# Design review of an antibody Fv against a nucleotidyl transferase domain

The antibody covers one face of a helix near the target's N-terminus, a strand near its C-terminus, and a neighbouring short helix and loop. This surface mixes hydrophobic side chains with polar and charged ones. The target is a polymerase nucleotidyl transferase domain-containing protein, and the sequence shown may be a single domain of it.

Target: MDQKLNTEKVTSELINYIVEKIVREIQPEKIVLFGSYARGDFSQDSDLDMFIIKDSKESSRMMRRKVDGLLWGRRFPMDIIVRKPAEVEWNFRARNPFYPYHIFKDGKVLYEKE

Starting Fv: VH: EVQLVQSGAEVKKPGSSVKVSCKASGGTFNRFSISWVRQAPGQGLEWMGVIRFGNGKANYAQKFQGRVTITADESTSTAYMELSSLRSEDTAVYYCARLFLAFWALAYWGQGTLVTVSS VL: NFMLTQPHSVSESPGKTVTISCTRSSGSSDNFDVQWYQQRPGSAPTTVIYELGLRDSGVPDRFSGSIDSSSNSASLTISGLKTEDEADYYCQSNGKGRKAIVFGGGTKLTVL

Predicted complex (target, then binder):
């Protein structure tokens, strides 16, 4: 059982722990915090919203399930989105308003692969 | 609770080298990054560089490139900073701090190591 | 490369509010990310504010941070000022691609 996930309080330390765990286990290209936590207007009921870019032969749905499994035992709500780089590029070019406004305007890059 | 414990104060002559250690304790995992920051007497904080455990990659501030070497030993959870060709202006307190990958921010600062360079 | 500029000193009376500014020099188009550190005399720095206004564990909620990326400025605000808040305060931001860390020159806060 991962004791660091066994909390209801989302802190900077917890966010960092989550990011480091995902980086270690998944080796993503990028992790973006979005939503109310990225804007700084979150409440105790707000989801911790994370967008993960991973280039993988596995489907984005399977990768999302893997990330969710890594975070088993958490006691705080999360919204986890996993996409391949090509999916991100396509949605951005297709002017999906989620991508330019929620992810790239309001979002904060927590990790980017060198 | 993570703690960073640094080696003791040192007195060095100009032209020599110093190697400061920074041991992480209270942490259960050996995959983290350590940054080194120095502070001359009465002066501000000055970033020197960072090393990430696991892959051994280090990044250095341009001012120290060629004089500083930052290394890590994962088996002992210890980071090292070595500064060569010491000058009197290298007299400072040297801090290690854990670098959070999220935010790229320093947390859990060590107690500091005074290095005095005098002839 | 950029520089972070802070006032050299600020002072205010107990119970009042003080704001410490941090301004990034021009020439960068990246979002402005700022962290804040407190250093009491003779002690190591401690983290008080991460970006996004997230406080470190144990930091009172009278400490808050804000960022205005359009004006390349950030502020640390301390309300209900107490004598134990007397310290040096440093802002910090990140270089391009997160390959470097840049500190401001520091601000000495005096509580009169």
């Amino acid at each position: 059982m991962d004791q660091k996930l066994n909390t209801e309080k989302v802190t900077s330390e917890l966010i960092n722990y989550i990011v480091e765990k995902i980086v270690r286990e998944i080796q993503p290209e990028k992790i973006v915090l979005f939503g109310s936590y990225a804007r700084g207007d979150f409440s105790q009921d707000s989801d911790l919203d994370m967008f993960i870019i991973k280039d993988s032969k596995e489907s984005s749905r399977m990768m999302r399930r893997k990330v969710d499994g890594l975070l088993w035992g958490r006691r705080f709500p999360m919204d986890i989105i996993v996409r391949k780089p090509a999916e991100v590029e396509w949605n951005f070019r297709a002017r999906n308003p989620f991508y330019p406004y929620h992810i790239f305007k309001d979002g904060k890059v927590l990790y980017e692969k060198e | 609770e993570v703690q960073l414990v640094q080696s003791g104060a040192e007195v060095k002559k100009p032209g020599s080298s110093v190697k400061v250690s920074c041991k992480a304790s209270g942490g259960t995992f050996n995959r983290f990054s350590i940054s080194w920051v120095r502070q001359a007497p009465g002066q501000g904080l000055e970033w020197m560089g960072v090393i990430r455990f696991g892959n051994g990659k280090a990044n250095y501030a341009q001012k120290f490139q060629g004089r500083v070497t930052i290394t890590a030993d994962e088996s002992t959870s210890t980071a090292y900073m070595e500064l060569s060709s010491l000058r009197s202006e290298d007299t400072a307190v040297y801090y290690c701090a854990r670098l959070f990958l999220a935010f790229w921010a320093l947390a859990y600062w060590g107690q500091g190591t005074l290095v005095t360079v005098s002839s | 490369n950029f520089m972070l500029t802070q006032p050299h000193s600020v002072s205010e009376s107990p119970g009042k509010t003080v704001t410490i500014s941090c301004t990034r020099s021009s020439g960068s188009s990246d979002n402005f990310d700022v962290q804040w550190y407190q250093q009491r005399p003779g002690s190591a720095p401690t983290t008080v504010i991460y970006e996004l206004g997230l406080r470190d564990s144990g930091v009172p909620d009278r400490f808050s941070g804000s960022i205005d990326s359009s004006s390349n400025s950030a502020s640390l605000t301390i309300s209900g000022l107490k004598t134990e808040d007397e310290a040096d305060y440093y802002c910090q931001s990140n270089g391009k691609g997160r390959k470097a860390i840049v500190f401001g020159g520091g601000t000495k806060l005096t509580v009169l």

All structures and outcomes here come from computed predictions of the interface, not from measurements. Residues are numbered sequentially along each chain, not by an antibody scheme.

In the starting model, heavy-chain CDR-H3 residues F100 to F103 lie along the target helix from S12 to E20 and reach target L110 on the strand. Heavy-chain R98 forms a salt bridge with target E20, while the light chain meets target residues including S12, E13, A38, F42 and K108. Each variant is compared with the parent sequence, the best design up to that point.

1. With heavy-chain W104F and light-chain D33Y, the Fv is predicted to bind more tightly. Neither side chain at CDR-H3 position 104 keeps a consistent target contact. In CDR-L1, D33 forms a salt bridge with target K108, whereas Y33 rests against that lysine and light-chain E51 takes over the charge pairing. Heavy-chain F100 and light-chain R55 also gain contacts with target S12. An aromatic ring plus a nearby acid may suit lysine's long, charged side chain, but neither substitution is tested alone. Both enter the parent sequence.

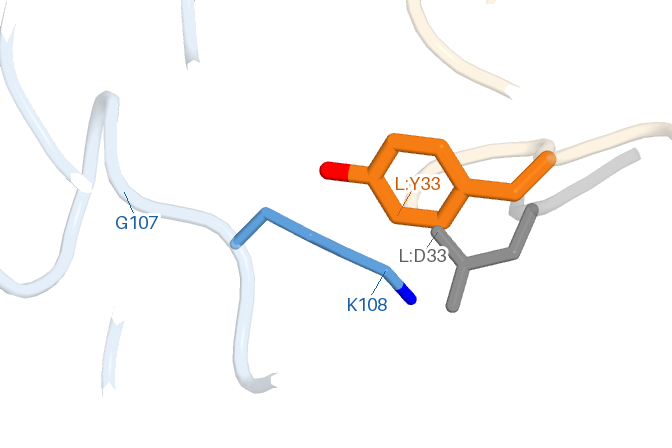
Light-chain D33Y beside target G107 and K108, with the old side chain gray, the new one orange and target residues blue. Dashes in these pictures mark polar contacts in a single prediction; the discussion ignores those that don't recur across predictions.

2. Light-chain L52F, in CDR-L2, makes a poorer predicted binder and is dropped. Leucine sits against target A38 and K108. Phenylalanine keeps K108 and reaches target L33 and L110, but leaves A38. The larger ring may fit less well despite its new hydrophobic partners.

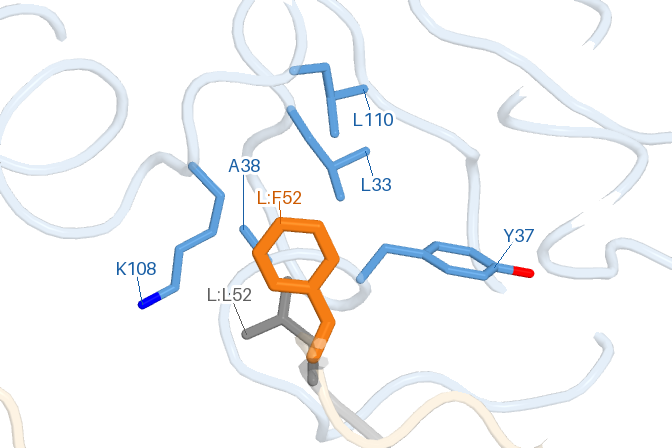
Light-chain L52F among target L33, Y37, A38, K108 and L110.

3. After heavy-chain A102V, in CDR-H3, predicted affinity decreases sharply. Like alanine, valine makes a backbone hydrogen bond to target N16 and touches N16, V19 and L110. However, heavy-chain F103 loses target I15, and light-chain L52 loses target A38. The branched side chain probably needs more room than this spot offers and displaces other parts of the interface. Alanine stays.

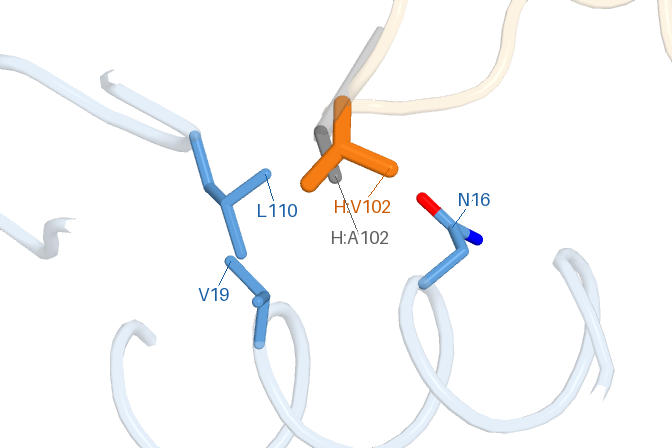
Heavy-chain A102V with target N16, V19 and L110.

4. When heavy-chain F100I is combined with light-chain L52W, the modelled interface deteriorates greatly. In the parent sequence, F100 spans target S12, E13 and N16, and L52 meets target A38 and K108. The variant cannot be placed reliably, so its contacts are unknown. Losing one ring, adding a bulky one elsewhere, or both could be responsible, and neither substitution is kept.

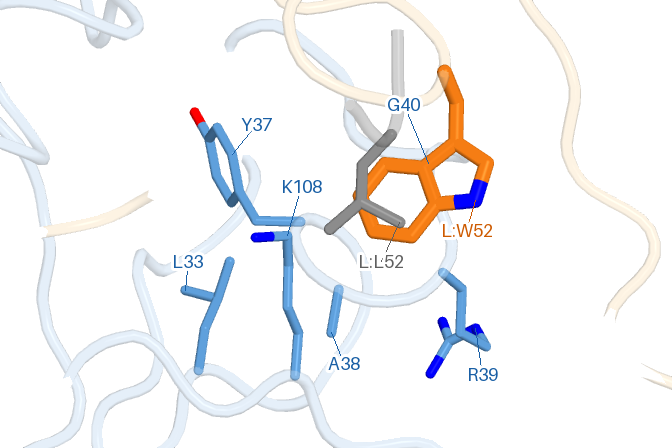
Light-chain L52W near target L33, Y37, A38 and K108.

5. Heavy-chain F100Y leaves computed binding about the same. The added hydroxyl preserves the aromatic ring, which still lies against target E13 and N16 but no longer reaches S12. That contact appears dispensable here. The parent sequence retains phenylalanine.

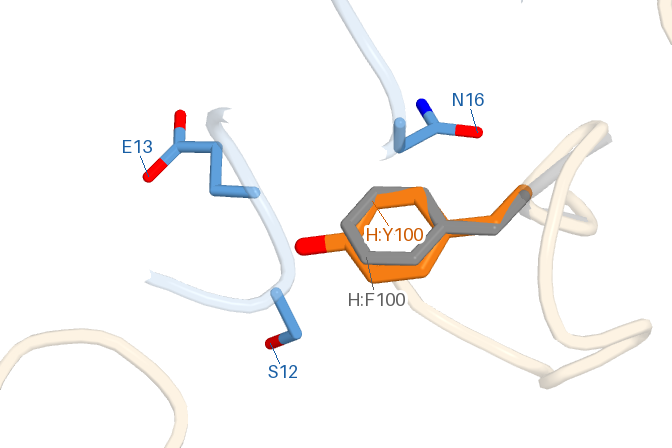
Heavy-chain F100Y alongside target S12, E13 and N16.

6. A variant carrying light-chain D30G and Y33S, both in CDR-L1, is predicted to bind more weakly. Position 30 has no stable target contact in either form, while the short serine gives up tyrosine's packing against target K108. Other contacts shift too: heavy-chain A102 loses target L110, and light-chain L52 moves from target A38 to L33. The missing ring is a plausible cause, although glycine may also loosen the loop. The pair is discarded.

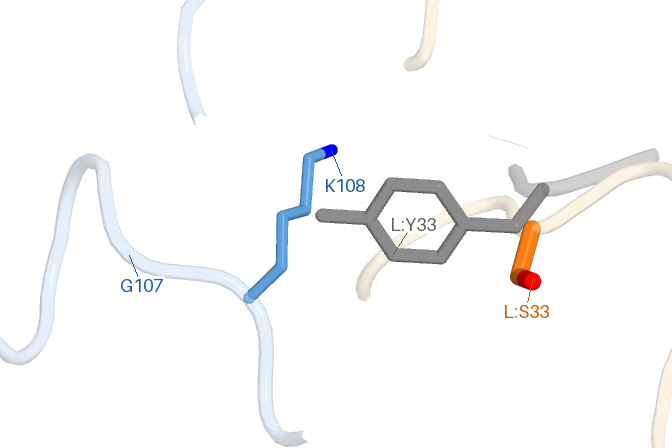
Light-chain Y33S with target G107 and K108.

7. With heavy-chain A102D, computed binding goes down steeply. Alanine nestles against target N16, V19 and L110, but the aspartate variant yields no trustworthy binding arrangement. Burying a larger, charged group beside valine and leucine is likely to be costly. The parent sequence is unchanged.

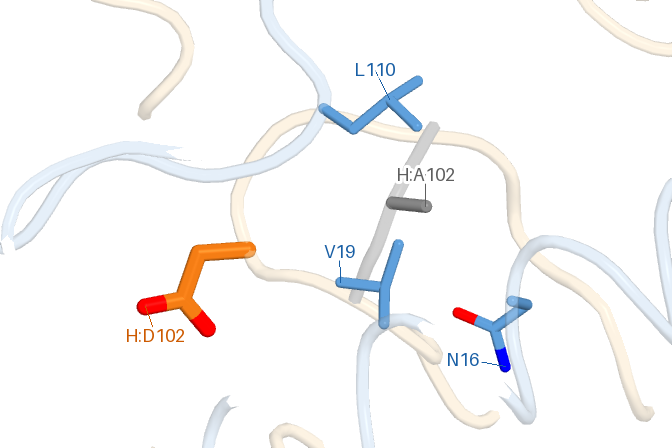
Heavy-chain A102D, superimposed on the parent's pose, with target N16, V19 and L110.

8. With light-chain D56A, in CDR-L2, computed binding goes up. Aspartate places its negative charge close to target E13, whereas the neutral alanine only grazes that glutamate. Since alanine adds little contact, relief of charge repulsion is the likely explanation. D56A joins the parent sequence.

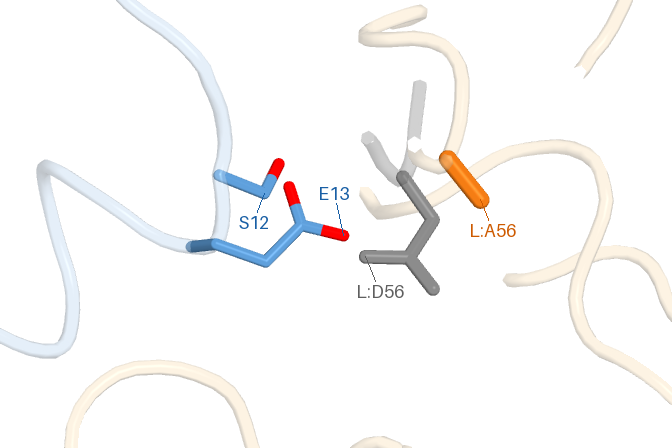
Light-chain D56A beside target S12 and E13.

9. Heavy-chain F103T, in CDR-H3, gives a far poorer predicted binder. Phenylalanine bridges the target's helix and strand by touching S12, I15 and L110. With threonine, the Fv's position on the target becomes uncertain. A small polar side chain presumably cannot fill this largely hydrophobic space, and F103 is retained.

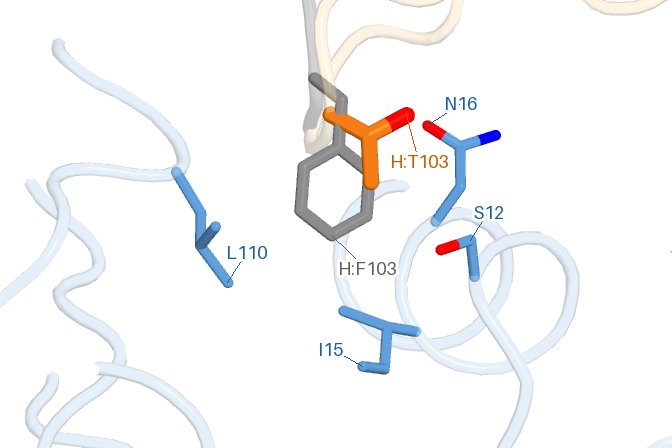
Heavy-chain F103T among target S12, I15, N16 and L110.

10. Following heavy-chain L101M, also in CDR-H3, predicted affinity decreases. Both residues make a backbone hydrogen bond to target N16 and lie against V19, E20, V23 and Y111, so the contacts do not explain the difference. Methionine's greater flexibility may carry a cost. Leucine stays.

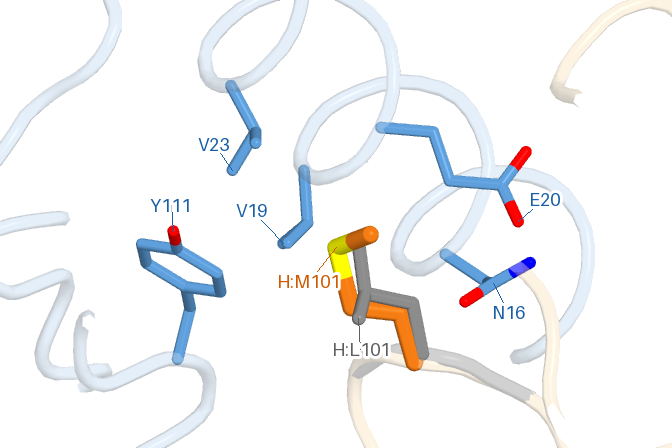
Heavy-chain L101M with target N16, V19, E20, V23 and Y111.

11. The variant pairing heavy-chain F100Y with light-chain Y33S is predicted to bind more weakly and is set aside. Y100 again keeps target E13 and N16 while losing S12, and S33 only brushes target K108, against which Y33 packs. Because F100Y alone makes little difference in variant 5, the serine is the likelier cause, in agreement with variant 6.

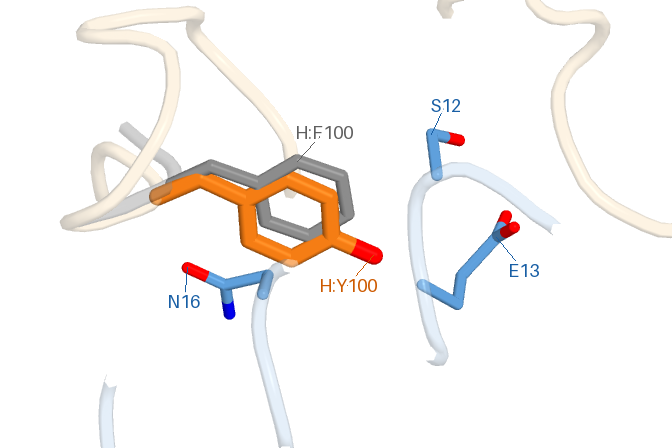
Heavy-chain F100Y next to target S12, E13 and N16.

12. With light-chain Y33D and E51D together, the modelled interface deteriorates. The shorter acid at CDR-L2 position 51 preserves the salt bridge to target K108, but D33 scarcely reaches the lysine that tyrosine rests against. This again suggests that the ring is useful, although shortening E51 may contribute. Neither substitution is carried forward.

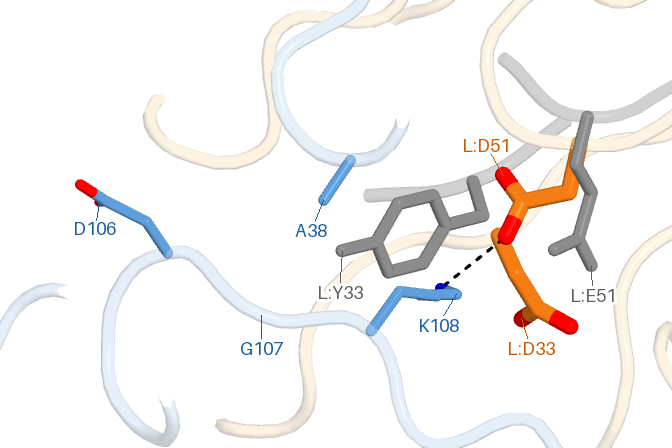
Light-chain Y33D and E51D near target A38, D106, G107 and K108.

13. Heavy-chain A102L plus light-chain Y50K produces a much poorer predicted binder. In the parent sequence, A102 contacts target N16, V19 and L110, and the framework residue Y50 touches target S12. The variant has no dependable docking geometry. Crowding by leucine would fit the valine result, but the effect of the new lysine cannot be separated from it. Both are rejected.

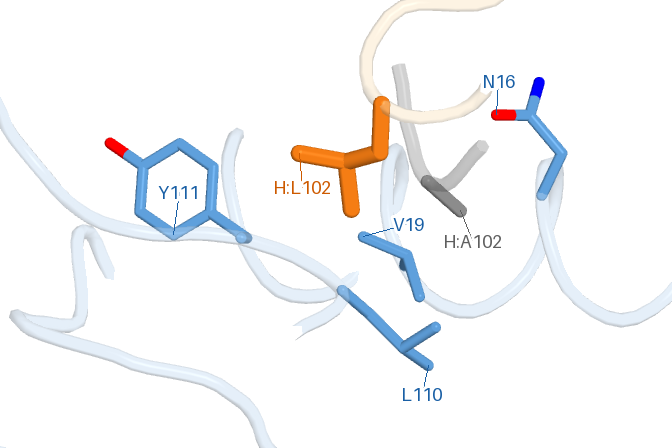
Heavy-chain A102L with target N16, V19, L110 and Y111.

14. Light-chain R98K, in CDR-L3, has essentially no effect on predicted affinity. Arginine makes only glancing contact with target L110, and lysine has no persistent partner. A swap that preserves charge seems tolerable at this peripheral position. The parent sequence keeps arginine.

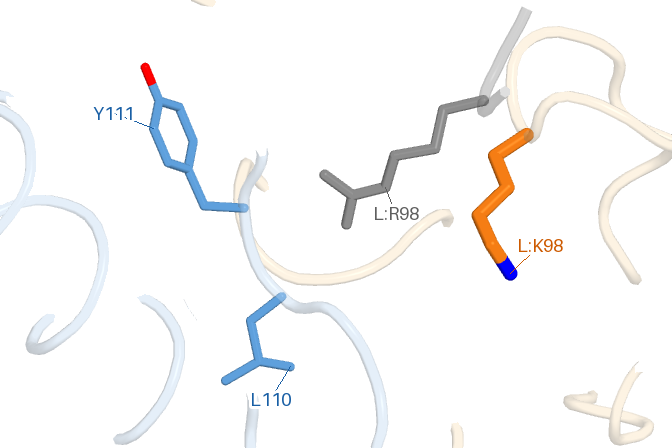
Light-chain R98K beside target L110 and Y111.

15. After heavy-chain R52K, in CDR-H2, computed binding holds roughly level. Arginine and lysine each form a salt bridge with target E114, suggesting that either positive side chain serves. The substitution is not adopted.

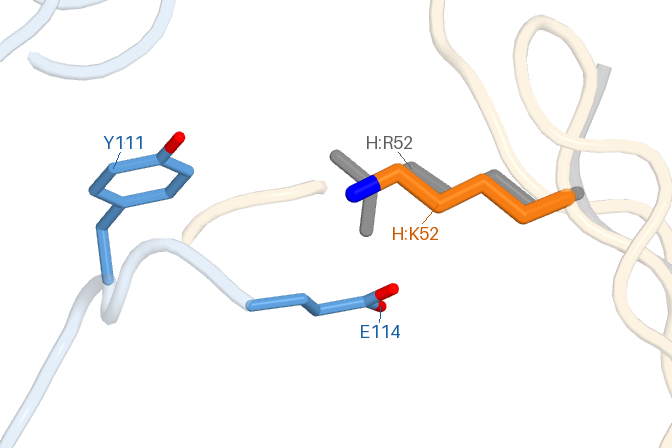
Heavy-chain R52K near target Y111 and E114.

The best design overall is variant 8, which carries heavy-chain W104F and light-chain D33Y and D56A. It is a far better predicted binder than the starting Fv, although confidence in its modelled interface is only moderate.

Final Fv: VH: EVQLVQSGAEVKKPGSSVKVSCKASGGTFNRFSISWVRQAPGQGLEWMGVIRFGNGKANYAQKFQGRVTITADESTSTAYMELSSLRSEDTAVYYCARLFLAFFALAYWGQGTLVTVSS VL: NFMLTQPHSVSESPGKTVTISCTRSSGSSDNFYVQWYQQRPGSAPTTVIYELGLRASGVPDRFSGSIDSSSNSASLTISGLKTEDEADYYCQSNGKGRKAIVFGGGTKLTVL

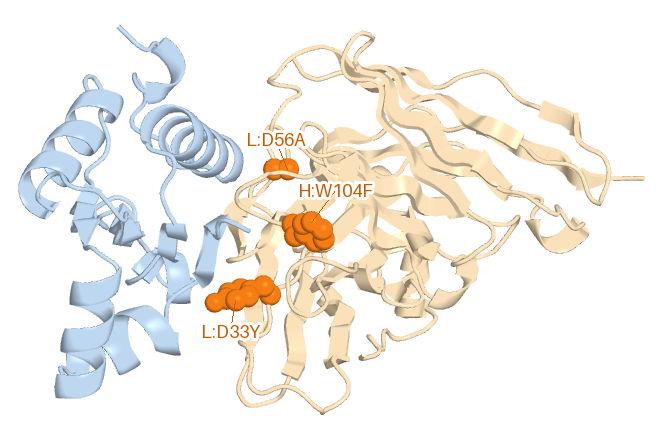
The whole final complex, with the target pale blue, the Fv pale orange and the side chains that differ from the start as orange spheres.

The predictions favor a closely fitted hydrophobic CDR-H3 across the target's helix and strand, with backbone hydrogen bonds to target N16. On the heavy chain, this means phenylalanine or tyrosine at 100, leucine rather than methionine at 101, a small alanine at 102 against target V19 and L110, and phenylalanine at 103 against target I15 and L110. Extra bulk or charge at 102 and a small polar residue at 103 come with large predicted losses.

Around that core, the models favor complementary charges: heavy-chain R98 with target E20, arginine or lysine at heavy-chain 52 with target E114, and light-chain E51 with target K108. On the light chain, they also appear to prefer tyrosine at 33 against target K108, though that evidence comes only from paired substitutions. They favor leucine over a bulky aromatic at light-chain 52, and a small neutral residue over an acid at light-chain 56, next to target E13.